Review of a minibinder against an Actinophytocola subtilisin inhibitor domain

The starting design is a 79-residue minibinder that lays two helices across the strands of its target, a subtilisin inhibitor domain-containing protein from Actinophytocola.

Target sequence: MTSHRLGGTLLALAASLSVVLAPTADAEPRTSTLTLAVLGPEGALHVVRLLCDPPGGTHPAPVRACRELAAAGGDFDELGREDGMCTMEYRPVVAVARGDWDGEPVRWRERFANPCLMSMGTGTVFDF

Starting design: NIIEKWGKKLEKEIEQLIKDFKEIYKDIIEEMKKYNGDNTEELKRIPKALKKHFIKFLIDEIKQFIKELIEELKEEAKQ

A model of the two together, with the target as the first chain:
Amino acid sequence: MTSHRLGGTLLALAASLSVVLAPTADAEPRTSTLTLAVLGPEGALHVVRLLCDPPGGTHPAPVRACRELAAAGGDFDELGREDGMCTMEYRPVVAVARGDWDGEPVRWRERFANPCLMSMGTGTVFDF
Amino acid sequence: NIIEKWGKKLEKEIEQLIKDFKEIYKDIIEEMKKYNGDNTEELKRIPKALKKHFIKFLIDEIKQFIKELIEELKEEAKQ
Repeated sequence: MTSHRLGGTLLALAASLSVVLAPTADAEPRTSTLTLAVLGPEGALHVVRLLCDPPGGTHPAPVRACRELAAAGGDFDELGREDGMCTMEYRPVVAVARGDWDGEPVRWRERFANPCLMSMGTGTVFDF
Repeated sequence: NIIEKWGKKLEKEIEQLIKDFKEIYKDIIEEMKKYNGDNTEELKRIPKALKKHFIKFLIDEIKQFIKELIEELKEEAKQ
């Protein structure tokens, strides 16, 4: 009655070996697949798909967005630039990223005080 | 076979899309509650907007899957 747990263990080991022995990565680079969302200051929701390696999806500038993410090592907190000036307006916006970057899960969100601050903090990646 | 391989690929991509949208929904609702408090009209609009985007991406995924499957079947028929 309980032998199915032993069979499950053996299948788990075989699956782990298959992942190690399935070096499909040796023939193909890992494509990143991201779903990006912006909730604008008046409640408009914009969502795009961003693919990297190769660049693609519905993002309006996927080549530049992928380049900026790669320069940040896939760390959305490192996307920002320190140069530039924004007004002091209070029009909060929300940026969300979910998906996968180079095989690693992405779970990121940030609330910005206004759209200008979001643009400075995220460059091209959330410019849609 | 080819059909089974492509079916599993499509299933995995759809499952990932569903997961991403569920998590994005949670993220946005949490931020809106901090930002708007109990603004009921804004909270009602988010599920509708996300559903519209989800359906669009789902259709795009299916179109791309069908296109790639047809091209692979054509290549198999040439052999």

On helix 1, F21, I24 and M32 cover a largely nonpolar patch formed by the target's T35, A37, L39, V47 and V96, while acidic side chains pair with target R98 and R109. Helix 2 runs along the target from G43 to R49. All structures and binding effects here are model predictions, and experiments might show otherwise.

Round 1. The change D27E lengthens a helix 1 aspartate that touches target V96 and forms salt bridges with R98 and R109. The variant's predicted affinity, set against the starting design, comes out far behind. The glutamate keeps both bridges and adds a backbone hydrogen bond with R109, so the contacts do not explain the loss; the longer side chain may fit poorly.

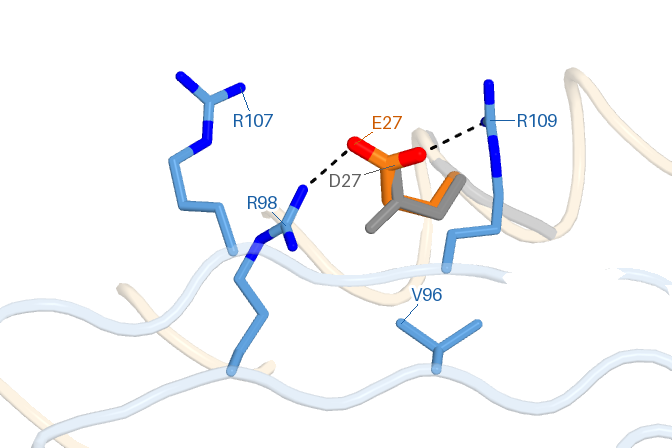
D27E beside target V96, R98, R107 and R109, with the old side chain gray, the new one orange and target residues blue. Only one of the repeated predictions is pictured each time, with dashes for its possible hydrogen bonds; a bond that most other predictions lack is treated as absent in the text.

Round 2. D27Q replaces the same arginine-paired aspartate with a longer, neutral amide. For this variant, modelled binding deteriorates sharply, and D27 stays. The binder cannot be placed reliably on the target, leaving no contacts to interpret, though glutamine shares glutamate's extra length.

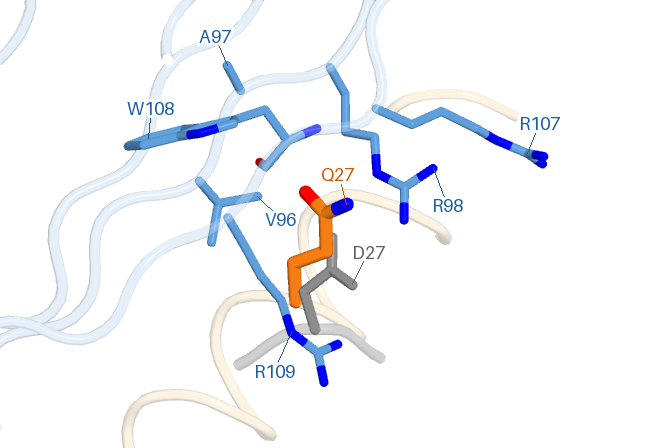
D27Q laid onto the earlier design's pose, near target V96, R98 and R109.

Round 3. E30L puts leucine in place of a helix 1 glutamate that forms a salt bridge with target R109. Computed binding is weaker than for the starting design, so the change is dropped. Leucine rests against R109 without pairing with its charge, though that difference may not be the whole cause.

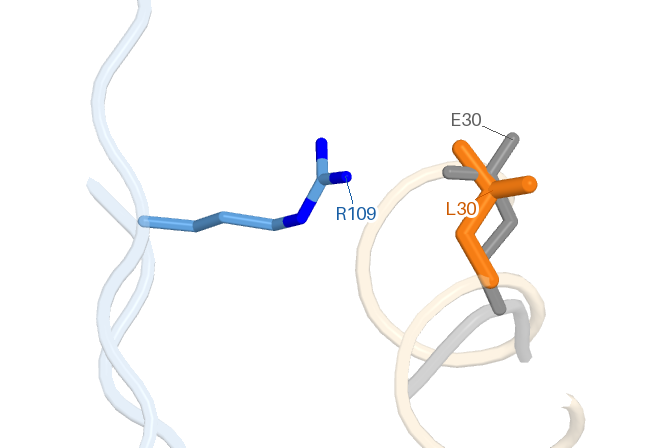
E30L beside target R109.

Round 4. R45L removes a helix 2 arginine that hydrogen-bonds to the backbone of target G43. Predicted affinity falls far behind that of the starting design, which stays in place. The leucine finds no steady partner, and other contacts rearrange: binder A49 leaves target L45, and binder H53 moves from target V47 to L45. The hydrogen bond may help hold helix 2 in register.

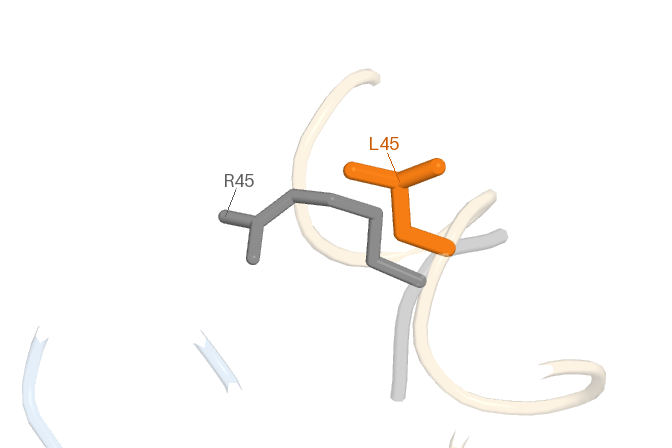
R45L, with the old binder laid onto the new pose.

Round 5. Y35E swaps a helix 1 tyrosine, lying against target P92 and R111, for glutamate. Binding is predicted to improve, and this variant becomes the best design so far. The glutamate keeps the P92 contact, hydrogen-bonds to target Y90 and forms a salt bridge with R111, while binder I28 reaches target L39. An acid probably suits this arginine and tyrosine pair better than a ring does.

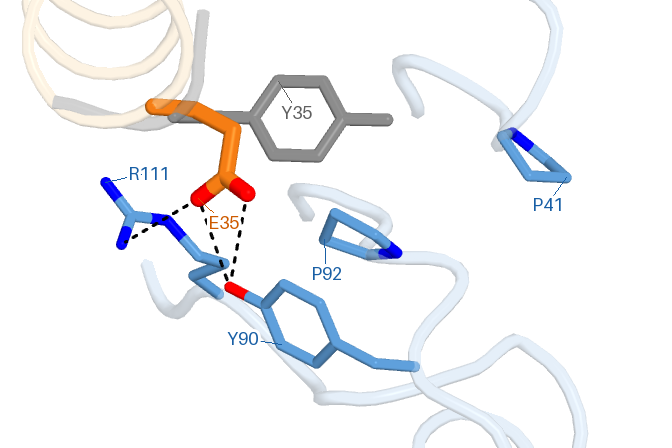
Y35E among target P41, Y90, P92 and R111.

Round 6. With E35 in place, F57L shrinks a helix 2 side chain that touches target V47, V48, R49 and T58. The computed result is tighter binding, and the change is carried forward with Y35E. Leucine retains only the T58 contact. Fewer contacts do not readily explain a gain, but the rigid ring may have been an awkward fit.

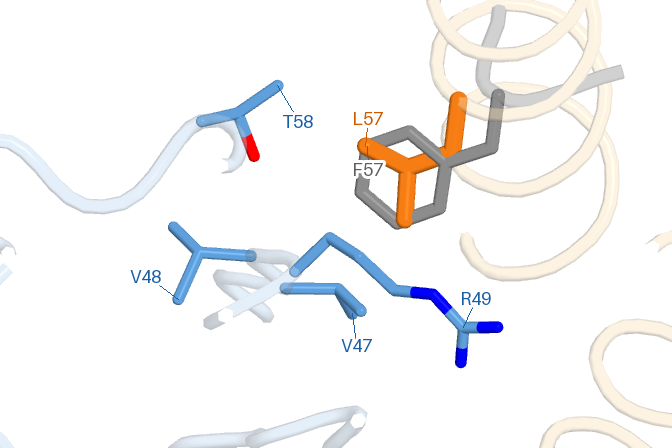
F57L beside target V47, V48, R49 and T58.

Round 7. D20N neutralizes a helix 1 aspartate that hydrogen-bonds to target T35, touches R98 and, in the best design so far, pairs with R49. Predicted affinity comes out about even, and D20 is retained. Asparagine loses the salt bridge but keeps the other contacts, while helix 2 gains some with target V48 and R49. The charge here appears dispensable.

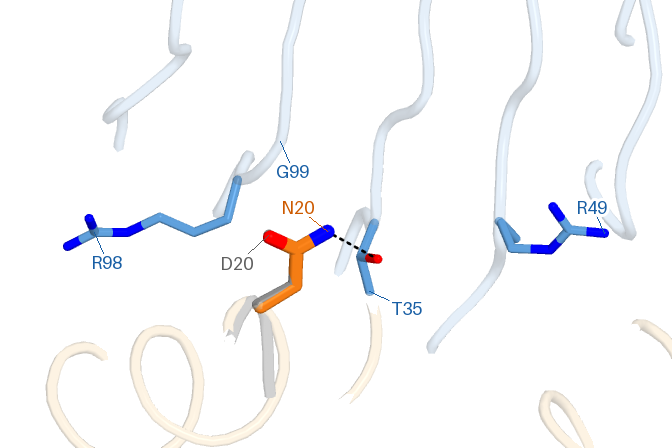
D20N among target T35, R49, R98 and G99.

Round 8. L17W enlarges a helix 1 leucine that leans on target R49. Modelled binding deteriorates greatly against the best design so far, and the leucine stays. Tryptophan still touches R49, but the binder shifts, loosening the packing of its D20 against target T35 and its E30 against target R109. The bulky ring probably pushes helix 1 out of position.

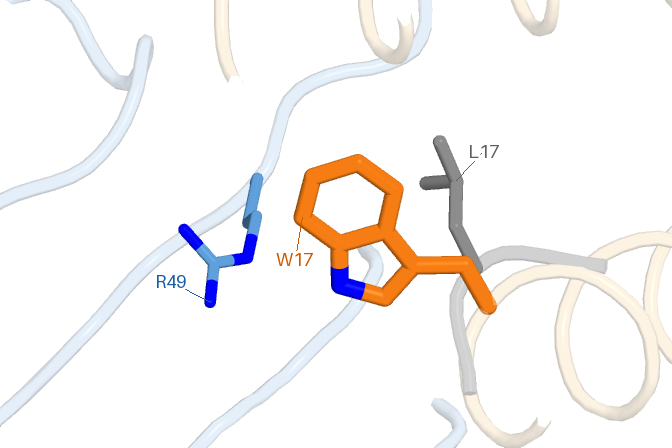
L17W beside target R49, with the old binder laid onto the new pose.

Round 9. D60N takes the charge off a helix 2 aspartate resting against target T58. Computed binding is essentially unaltered, and the change is set aside. The similarly shaped asparagine makes the same contact, which suggests that this threonine needs no charged partner.

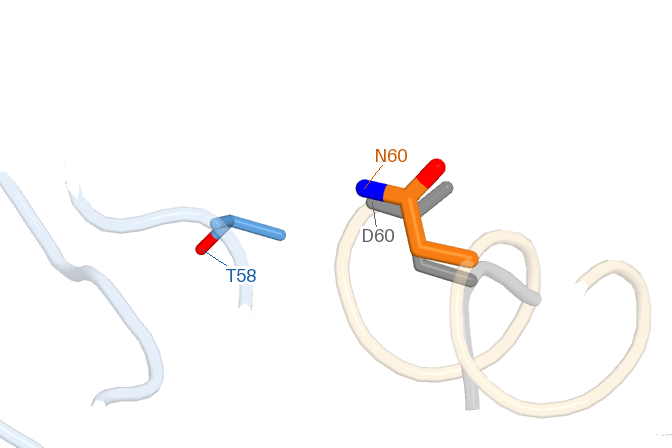
D60N beside target T58.

Round 10. E30W puts tryptophan where the binder's glutamate lies against target R109 and pairs with its charge. Set against the best design so far, predicted affinity is about level, so E30 remains. The ring lies on R109, binder K34 moves away from that like charge, and binder R45 loses its bond to target G43. These effects may offset one another. Neither the salt bridge nor that hydrogen bond seems indispensable in this design, so their loss may only partly explain rounds 3 and 4.

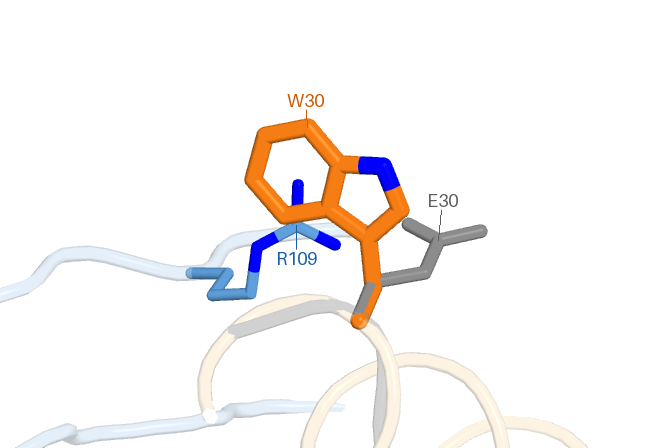
E30W beside target R109.

Round 11. I18E introduces an acid at a helix 1 position with no lasting target contact. Binding is expected to persist roughly unchanged, and the change is not kept. The glutamate also finds no partner, probably because this position lies outside the interface.

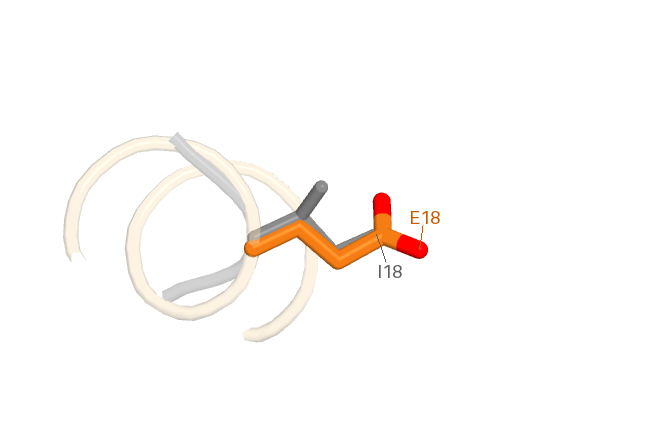
I18E, with no target residue close enough to draw.

Round 12. E23D shortens a helix 1 glutamate that lies along target R98 and forms a salt bridge with it. Computed binding matches the best design so far fairly closely, and E23 stays. Aspartate preserves both interactions, so either length apparently reaches the arginine.

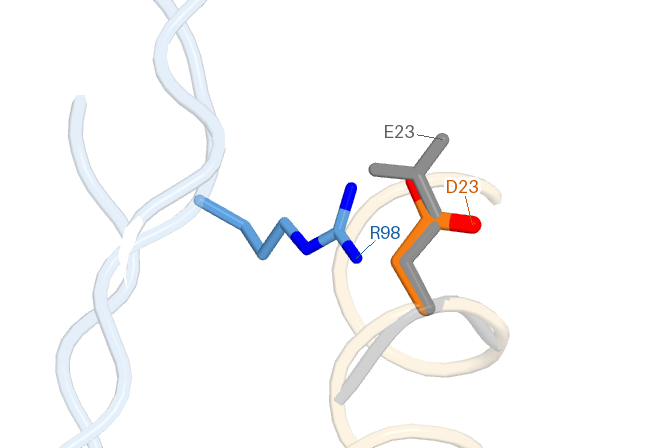
E23D beside target R98.

Round 13. Q16T replaces a helix 1 glutamine that only grazes target R49 and G99. The variant's predicted affinity comes out about even, and it is not adopted. Threonine makes no steady contact, suggesting that the glutamine contributes little.

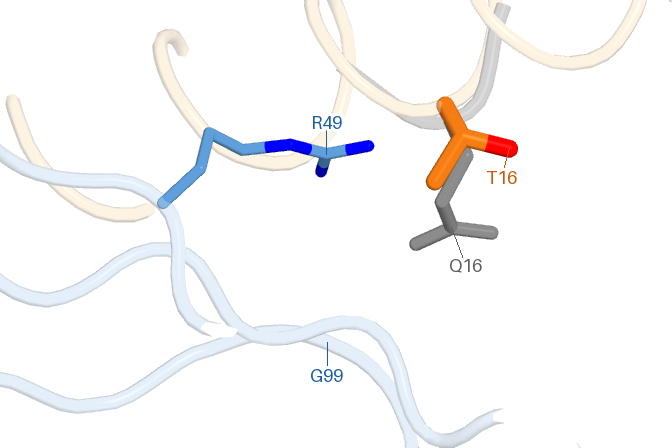
Q16T near target R49 and G99.

Round 14. D27Y places an aromatic ring where the binder's aspartate sits against target V96, R98 and R109. Binding is predicted to deteriorate severely, leaving the best design so far in place. Tyrosine touches target V94, V96 and R109 but forms no salt bridges. Binder E23 loses its bridge to target R98, and binder I24 and E30 lose packing against the arginines. As with glutamate and glutamine, excess size is a plausible cause.

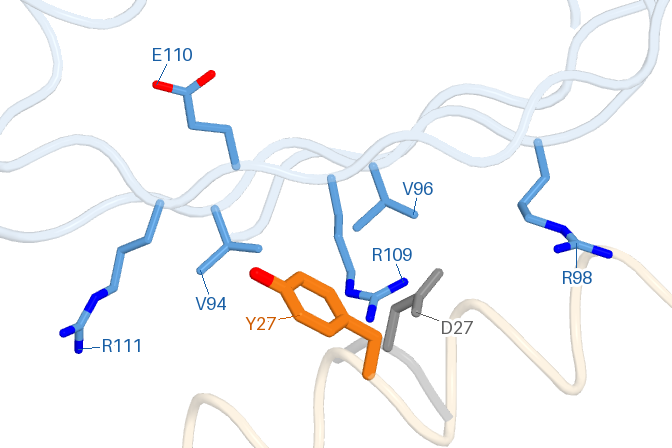
D27Y among target V94, V96, R98, R109 and R111.

Round 15. A49L enlarges a helix 2 alanine that touches target L45. Computed binding is much the same, so the alanine is kept. Leucine meets the same residue and nothing new, suggesting room for extra bulk but little to gain from it.

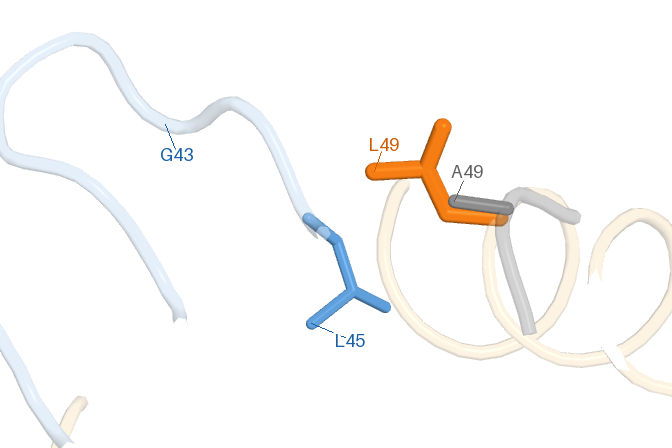
A49L beside target G43 and L45.

Round 16. D27A trims the binder aspartate that bridges target R98 and R109 to a methyl side chain. Against the best design so far, predicted affinity comes out about even, and D27 stays. Alanine touches target V96 and R109, and binder E23 gains a salt bridge with target R107, which may compensate for the lost pairs. Since all three larger replacements fare far worse, size probably matters more here than charge.

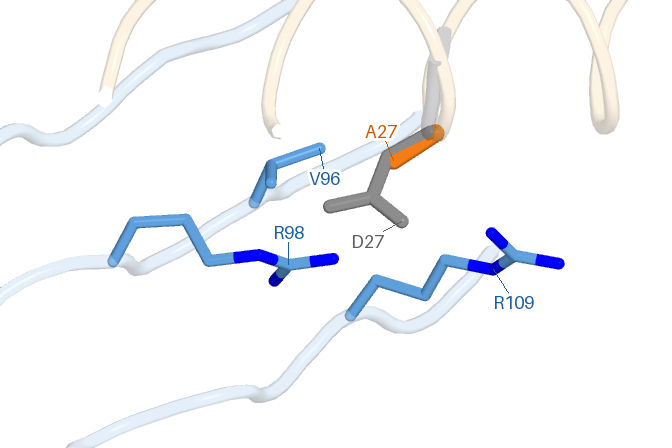
D27A beside target V96, R98 and R109.

The best design overall carries Y35E and F57L. Its interface is confidently modelled, and its predicted binding is far better than the starting design's.

Final design: NIIEKWGKKLEKEIEQLIKDFKEIYKDIIEEMKKENGDNTEELKRIPKALKKHFIKLLIDEIKQFIKELIEELKEEAKQ

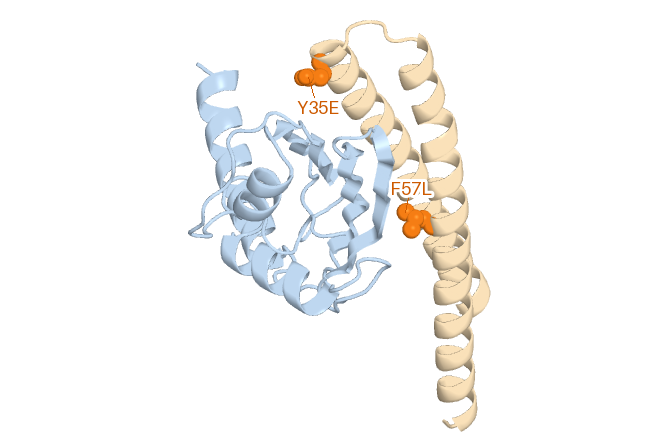
The final complex, with the target pale blue, the binder pale orange and the side chains changed by Y35E and F57L as orange spheres.

The predictions favor a binder that covers the target's nonpolar strand surface and sets acids beside its arginines. Binder F21, I24, M32, L50 and H53 supply packing, and E31 and E61 supply salt bridges, although none of these is varied here. The supported gains are glutamate at binder position 35, facing target Y90 and R111, and leucine rather than phenylalanine at 57.

Elsewhere on the binder, the predictions favor a small residue at 27, either aspartate or alanine, along with arginine at 45 and leucine at 17. Position 30 accepts glutamate or tryptophan, 23 either acid, 20 and 60 aspartate or asparagine, and 49 alanine or leucine. They argue against larger side chains at 27, tryptophan at 17, and leucine at 30 or 45.